# Nanobody contacts on a YdaS family helix-turn-helix protein

A cysteine on one helix of the target, a YdaS family helix-turn-helix protein from Burkholderiaceae, lay at the center of the site, surrounded by side chains of a 120-residue nanobody binder. All structures and outcomes described here were computational predictions, and none was checked by experiment.

Target sequence: MNTATHTTKNPAIADAICHFRSMTEMACALGLSGHQVIQDWVRRGVVPAEHCSKVEKLTGVPSEKLNSRVDWDFYRQSNRAPADSKEVV

Starting nanobody: QVQLQESGGGSVQAGGSLRLSCVASGSSFRINIFDWYRQAPGKQRELVAGISRNGLISYGDFVKGRFTISRDNAKNTVYLQMDSLKPEDTAVYYCAARLYNPDLGIQDYWGHGTQVTVSS

Here is the predicted structure of the unmutated complex.
């Protein structure tokens, strides 16, 4: 079982991972193909928009902290799929 | 820096019940997971039950509905209600806690354990 390092790009992702005993357990709970998907999220510092709601449901970590590129206020009011709103800077 | 104190262990006849408690103190960070583990003499330590801060619960396969885990976040306390106890449940039961410290990363803490003895 690998322990996540304390020097992470996005502490919210590390906090979310700490709700599980391993990245494999987390990937299974999210229906992902394997723990490497979680490792990619850690490396990038962002959870893809389509996964944020389920991560928040399972861990209580706010989607805004998991992916700051999505306009969560707009998505929740419009009932649209979340998308990054800050990609065009 | 986190201290875990178990209580509620003891001796009981088969079919009886016990309620274990574990209180965590000394942390300025929320505890993400409380777990109960057990270890019988000559056996490996095994997960009995775990509960996350957001209510995600896991049980070991041997539990088969006999135990119920719960937590009180305001009191930093986890409980294990153990019903329909069997002699095979005789073990030392350990409280464990996992938290995320932004400076130190993932931290795991263990209690000293409490003996549960189930007589036939």
């Amino acid at each position: 079982m690998n322990t996540a390092t304390h020097t992470t790009k996005n502490p919210a992702i590390a906090d979310a991972i700490c709700h599980f005993r391993s990245m494999t357990e987390m990937a299974c709970a999210l229906g992902l193909s394997g723990h490497q998907v979680i490792q990619d999220w850690v490396r990038r510092g962002v959870v893809p928009a389509e996964h944020c709601s389920k991560v928040e449901k399972l861990t209580g970590v706010p989607s805004e902290k998991l992916n700051s590129r999505v306009d969560w206020d707009f998505y929740r009011q419009s009932n649209r799929a979340p998308a990054d709103s800050k990609e065009v800077v | 820096q986190v201290q875990l104190q178990e209580s509620g262990g003891g001796s009981v006849q088969a079919g009886g019940s016990l309620r274990l408690s574990c209180v965590a103190s000394g942390s300025s960070f929320r505890i993400n997971i409380f777990d109960w583990y057990r270890q019988a003499p000559g056996k490996q330590r095994e997960l009995v039950a775990g509960i996350s801060r957001n209510g995600l619960i896991s049980y070991g396969d041997f539990v088969k509905g006999r135990f119920t885990i719960s937590r009180d976040n305001a009191k930093n306390t986890v409980y294990l209600q153990m019903d329909s106890l069997k002699p095979e449940d005789t073990a030392v039961y350990y409280c464990a806690a996992r938290l995320y410290n932004p400076d130190l990363g993932i931290q795991d803490y263990w209690g000293h354990g409490t003996q549960v003895t189930v007589s036939s």

Numbering ran sequentially along each chain, without an antibody scheme. In the starting model, the binder's Asn32, Ile33, Arg98, Tyr100 and Ile106 enclosed the target's Cys18. The binder's Arg53 paired with Asp15 on the same helix, and its Asp35 paired with Arg21 in the adjoining target loop. Each variant was built on, and compared with, the best design up to that point, called the incumbent.

## Binder side chains along the Cys18 helix

The first variant, with leucine in place of both Tyr100 and Ile106, was strongly disfavored by the calculation. In CDR3, Tyr100 had lain across the target's Pro11, Ala14, Asp15 and Cys18, and Ile106 had rested against Cys18. The variant could not be placed reliably, so its contacts were unknown, but leucine may have covered the helix less well than a broad ring.

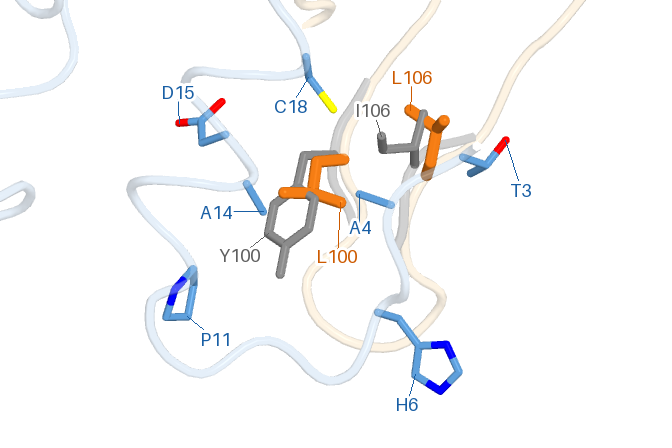
Leucines in place of Tyr100 and Ile106, overlaid on the earlier pose near target Pro11, Asp15 and Cys18, with old side chains gray, new ones orange and target residues blue. Here and below, any dashes link polar atoms that lie close in one sampled model; the description keeps to bonds found in a majority of the models.

Serine in place of Arg53, arginine in place of Ser58 and asparagine in place of Tyr100 gave what was expected to be a much weaker binder. Its position on the target was uncertain. The changes removed both the charge that had paired with the target's Asp15 and the aromatic ring, and added a positive charge where serine had grazed the target's Arg21 and Glu25.

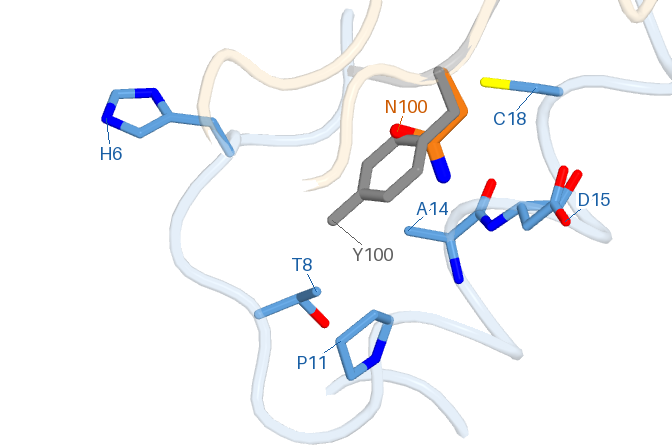
Asparagine in place of Tyr100, overlaid on the earlier pose beside target Pro11, Ala14, Asp15 and Cys18.

The calculation disfavored glutamate in place of Asn32, combined with phenylalanine in place of Leu56 and valine in place of Ile106. Asn32, in CDR1, had hydrogen-bonded to the side chain and backbone of the target's Asp15, whereas glutamate would be a poor donor and could repel it. The other changes resized contacts with the target's Phe20 and Cys18. No dependable model emerged to separate these effects.

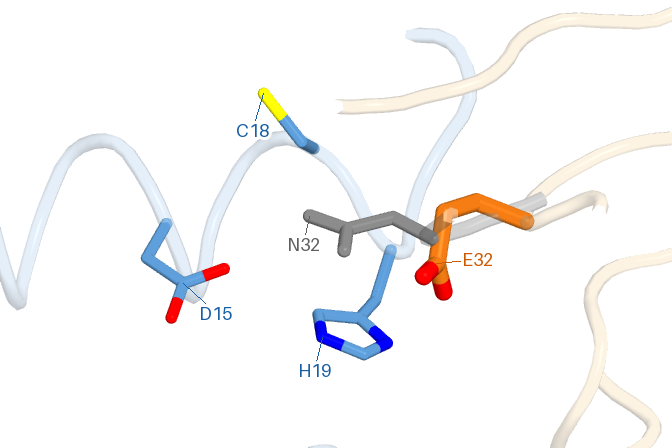
Glutamate in place of Asn32, with target Asp15, Cys18 and His19.

A variant with tyrosine in place of Arg53 and asparagine in place of Tyr100 was expected to bind more weakly. Its binding mode was unresolved. A ring at position 53 could not reproduce the salt bridge to the target's Asp15, and asparagine offered little nonpolar surface to the helix.

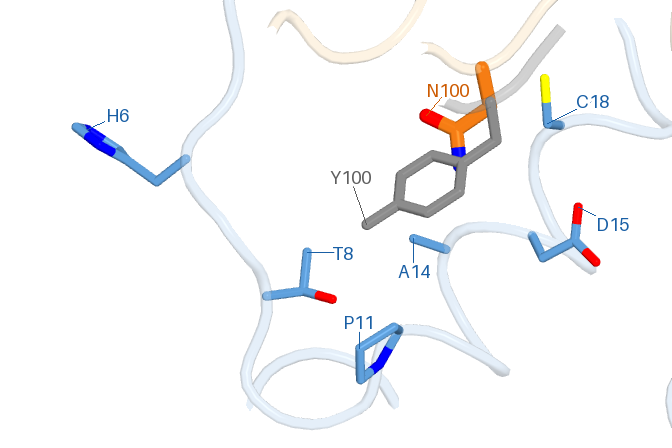
Asparagine in place of Tyr100, with target Pro11, Ala14, Asp15 and Cys18.

Lysine in place of Asn32, aspartate in place of Ser52 and phenylalanine in place of Tyr100 were together heavily disfavored, and no trustworthy complex was obtained. Although phenylalanine kept the ring, lysine may have been too long to copy asparagine's bonds to the target's Asp15. Aspartate also introduced a charge where serine had brushed the target's His19.

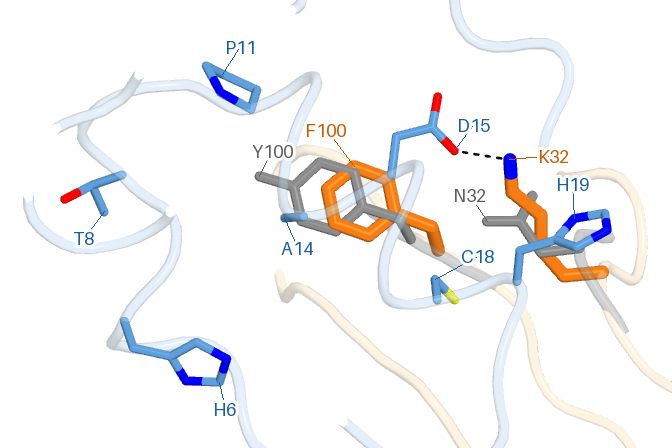
Phenylalanine in place of Tyr100 and lysine in place of Asn32, with target Asp15, Cys18 and His19.

With glycine in place of Asp35 and glutamine in place of Tyr100, predicted binding was far weaker. Glycine could not form the salt bridge to the target's Arg21, and glutamine put a flexible polar chain where the ring had covered the helix. Either loss could have mattered, since the variant had no well-defined placement.

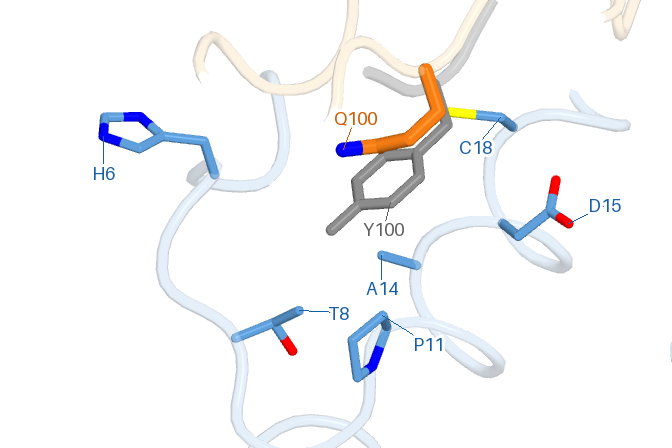
Glutamine in place of Tyr100, overlaid on the earlier pose near target Pro11, Ala14, Asp15 and Cys18.

## The target's Phe20, Arg21 and the margins of the site

Threonine in place of Ser52, tyrosine in place of Asn54 and arginine in place of Asp103 made a variant that the calculation disfavored. Asn54, in CDR2, had hydrogen-bonded to the backbone of the target's Lys57 and Leu58, and a bulky ring may have fitted poorly there. Ser52 had only skimmed the target, and Asp103 had held no lasting contact. The new arrangement could not be determined.

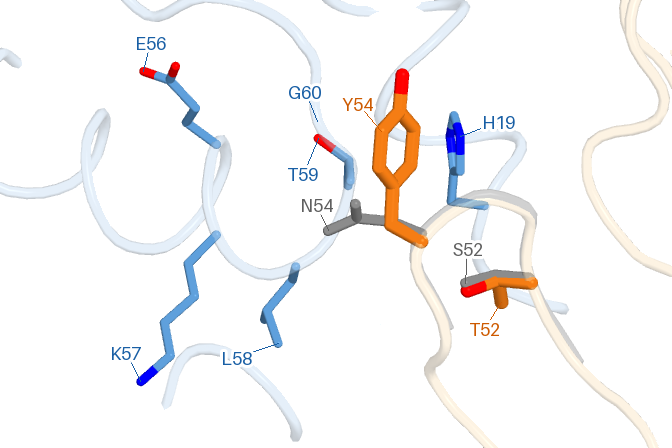
Tyrosine in place of Asn54 and threonine in place of Ser52, with target His19, Lys57, Leu58 and Thr59.

The variant with leucine in place of Ile33, arginine in place of Asp103 and leucine in place of Gln107 was expected to be a much stronger binder. It became the incumbent, and all three changes were carried forward. Leu33 kept isoleucine's contacts with the target's Phe20 and Arg21 but gave up Cys18 and His19. Positions 103 and 107 made no persistent contact before or after. The contacts did not explain the gain, and no single change could be credited.

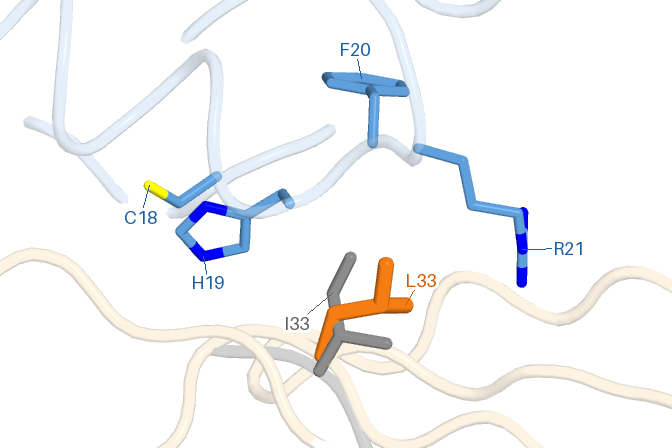
Leucine in place of Ile33, with target Cys18, His19, Phe20 and Arg21.

Leucine in place of Gly50, together with asparagine in place of Gly105, was sharply disfavored. Leu50 pressed against the target's Arg21, which glycine had scarcely reached, and Asn105 lightly touched more of the target's N-terminal segment. The binder's Leu33 gained the target's His19, but Asp35 lost its salt bridge to Arg21 and Tyr100 lost Cys18. The added bulk may have displaced more useful interactions.

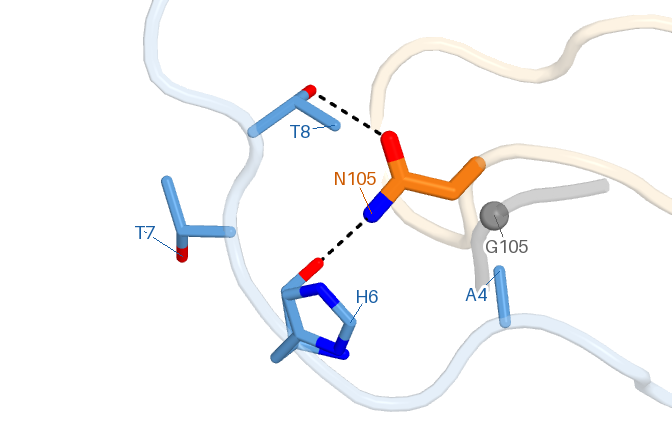
Asparagine in place of Gly105, with target Ala4, His6, Thr7 and Thr8.

The calculation was essentially indifferent to asparagine in place of Ser28, glycine in place of Asn54 and threonine in place of Ser58, and the incumbent stood. Position 28 stayed clear of the target. Gly54 gave up the hydrogen bonds to the target's Lys57 and Leu58 backbone, while Thr58 gained one to Arg21. Either the lost bonds contributed little or the new one compensated.

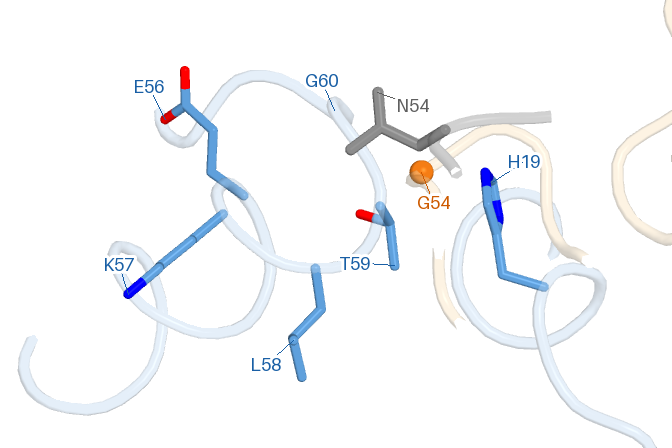
Glycine in place of Asn54, with target His19, Lys57, Leu58 and Thr59.

## Arg30 and the target's Asp15

Methionine in place of Arg30, glutamine in place of Leu33 and lysine in place of Arg53 yielded a far weaker predicted binder, with no reliable docked position. In this incumbent, Arg30 of CDR1 supplied the salt bridge to the target's Asp15, while Arg53 merely brushed His19. Methionine removed the bridging charge, and glutamine brought a polar group to the nonpolar contact with the target's Phe20.

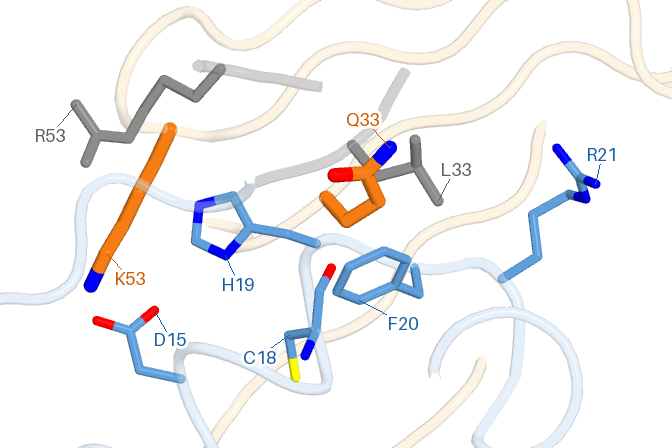
Glutamine in place of Leu33 and lysine in place of Arg53, with target Asp15, His19, Phe20 and Arg21.

The calculation strongly disfavored histidine in place of Arg30 with valine in place of Asn54 and glutamate in place of Ser58. Shorter and mostly neutral, His30 lost the bridge to the target's Asp15. Val54 still lay against the target's Leu58 and Thr59 but lacked the backbone hydrogen bonds, and Glu58 sat near the like-charged target Glu25. Each was a plausible cost.

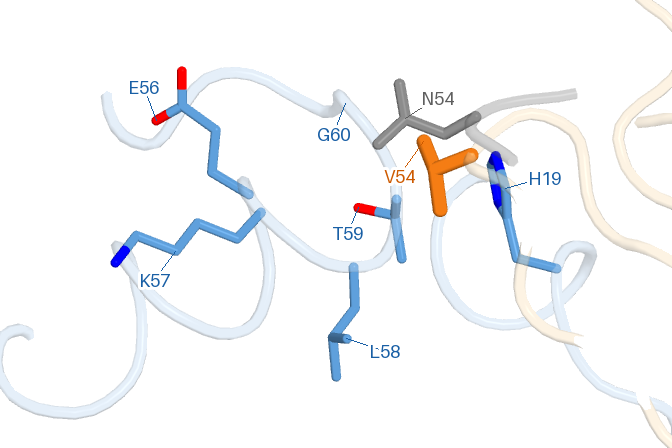
Valine in place of Asn54, with target Lys57, Leu58 and Thr59.

Serine in place of both Arg30 and Asn32 was expected to weaken binding. Ser30 no longer engaged the target, and Ser32 kept contact with Cys18 but lost asparagine's hydrogen bonds to Asp15 and His19, probably for lack of reach. The binder's Arg53 took over the salt bridge to Asp15, apparently without making up the difference.

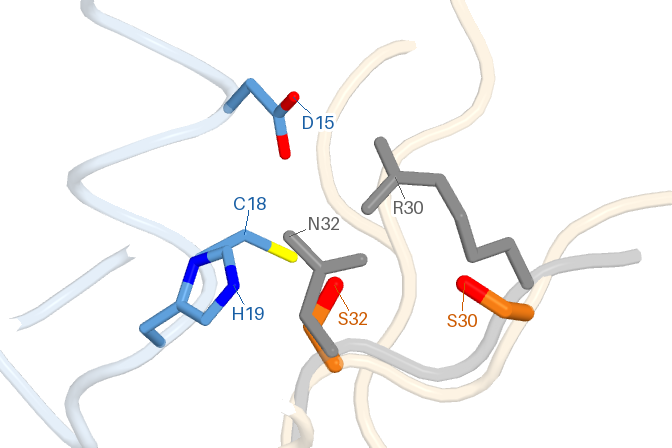
Serines in place of Asn32 and Arg30, with target Asp15, Cys18 and His19.

A variant carrying leucine in place of both Arg30 and Tyr100 was disfavored. Leu30 gave up the bridge to the target's Asp15, which again passed to Arg53. Leu100 covered the target's Ala14, Asp15 and Cys18 but fell short of Pro11. The binder's Asn32 also lost its bond to the Asp15 backbone and its contact with His19, suggesting a looser fit along the helix.

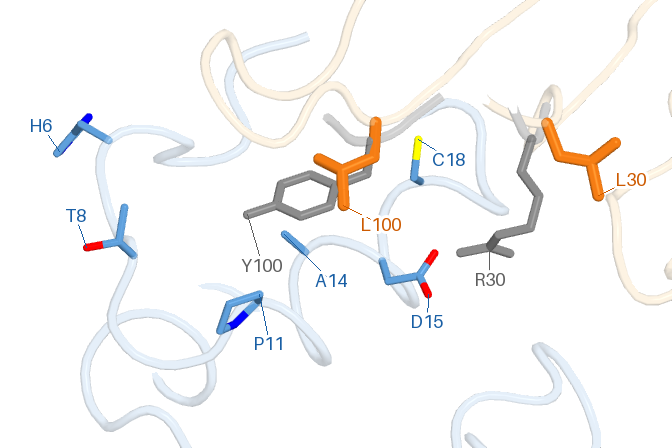
Leucines in place of Tyr100 and Arg30, with target Pro11, Ala14, Asp15 and Cys18.

## The CDR2 flank and the CDR3 tip

Leucine in place of Ile51 and threonine in place of Ser52 were favored by the calculation, and both passed into a new incumbent. Leu51 lost isoleucine's faint contact with the target's Arg21, while Thr52 rested against His19 as serine had. The binder's Arg53 gained a bridge to Asp15, although its Asn54 lost the bond to the target's Lys57 and its Leu56 left Phe20. The benefit may have come from a resettling of CDR2 and could not be assigned to either change.

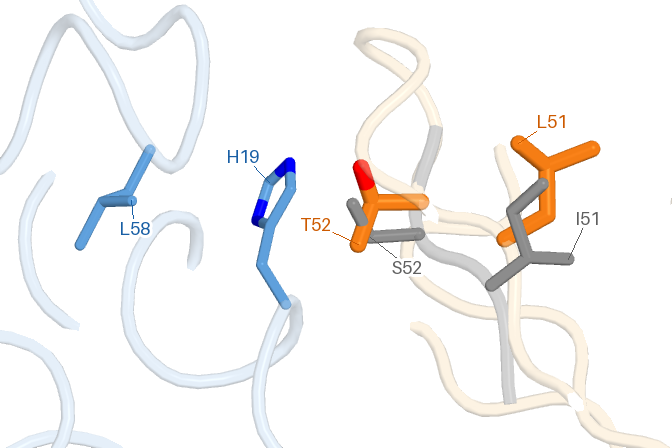
Threonine in place of Ser52 and leucine in place of Ile51, with target His19 and Leu58.

Valine in place of Asn54 and threonine in place of Ser58 left predicted binding about the same, and neither was kept. Val54 retained contact with the target's Thr59 without the bond to its Leu58 backbone, and Thr58 only grazed Arg21, to which serine had been hydrogen-bonded. The bridge to the target's Asp15 shifted from Arg53 to Arg30, and Arg53 bonded to the Thr59 backbone, perhaps offsetting the losses.

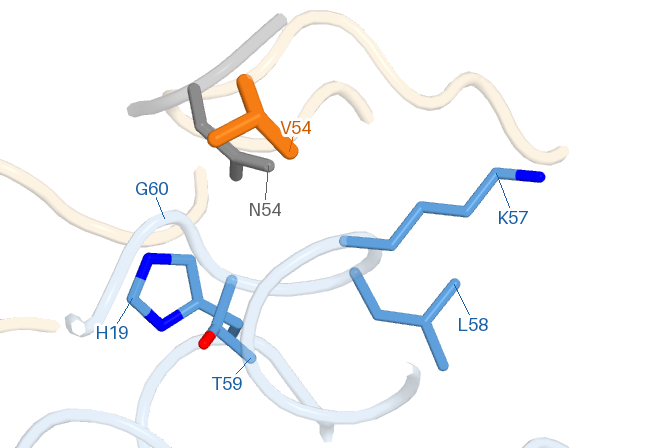
Valine in place of Asn54, with target His19, Leu58 and Thr59.

Isoleucine in place of Ser58, asparagine in place of Tyr100 and proline in place of Arg103 produced what was expected to be a much weaker binder. Ile58 traded a hydrogen bond to the target's Arg21 for nonpolar contact, and Pro103 lost light contacts with Ala4 and His6. Asn100 hydrogen-bonded to the target's Asp15 and the Pro11 backbone but no longer covered Cys18. Meanwhile, the binder's Asn32 and Arg53 lost their bonds to the Asp15 side chain. New polar contacts seemed a poor exchange for these losses.

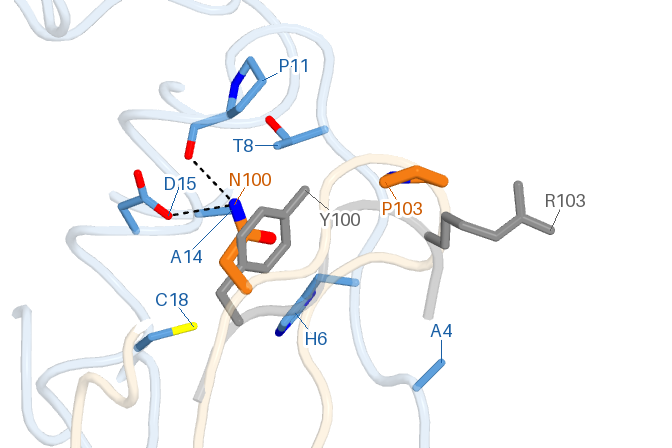
Asparagine in place of Tyr100 and proline in place of Arg103, with target His6, Pro11, Asp15 and Cys18.

Glutamate in place of Ser58 and tyrosine in place of Leu104 were neither favored nor disfavored, so the incumbent remained. Glu58 turned a hydrogen bond with the target's Arg21 into a salt bridge but also approached the target's Glu25, and attraction and repulsion may have canceled. Tyr104, like leucine, only skimmed the target's His6.

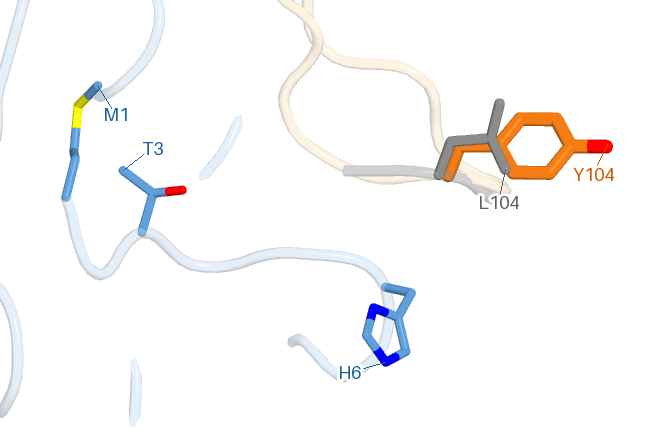
Tyrosine in place of Leu104, with target Met1, Thr3 and His6.

## The whole interface

The best design carried Leu33, Leu51, Thr52, Arg103 and Leu107. Its interface was modelled with confidence, and it was expected to be a much stronger binder than the starting nanobody.

Final nanobody: QVQLQESGGGSVQAGGSLRLSCVASGSSFRINLFDWYRQAPGKQRELVAGLTRNGLISYGDFVKGRFTISRDNAKNTVYLQMDSLKPEDTAVYYCAARLYNPRLGILDYWGHGTQVTVSS

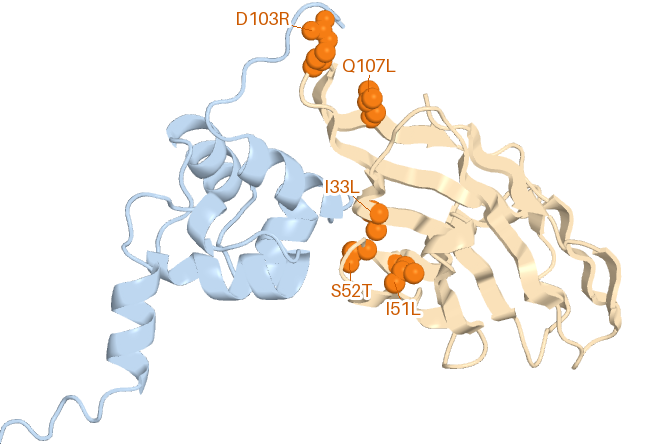
The final complex, with the target pale blue, the binder pale orange and side chains that differ from the start as orange spheres.

## What the target wanted from a binder

The predictions favored broad coverage of the target helix from Pro11 to Cys18, supplied by the binder's Tyr100 with Ile106 and Arg98 alongside. The target's Asp15 suited a compact hydrogen-bond donor, Asn32, and arginines at binder positions 30 and 53, which took turns bridging to it. Every variant that replaced Tyr100, Asn32, Arg30 or Arg53 was disfavored, though always with other changes present.

At the target's Phe20 and Arg21, the favored arrangement had nonpolar Leu33 against both residues, Arg98 bonded to their backbone, and Asp35 paired with Arg21 beside framework Leu47. Small Thr52 sat against the target's His19. Binder positions 54 and 58 were more permissive, although their replacements brought no predicted gain.

The predictions argued against a negative charge beside the target's Asp15, small or polar replacements for Tyr100, and bulk at binder position 50 that could disturb the Arg21 salt bridge. They favored keeping these central contacts while making conservative changes nearby and varying positions at the margins.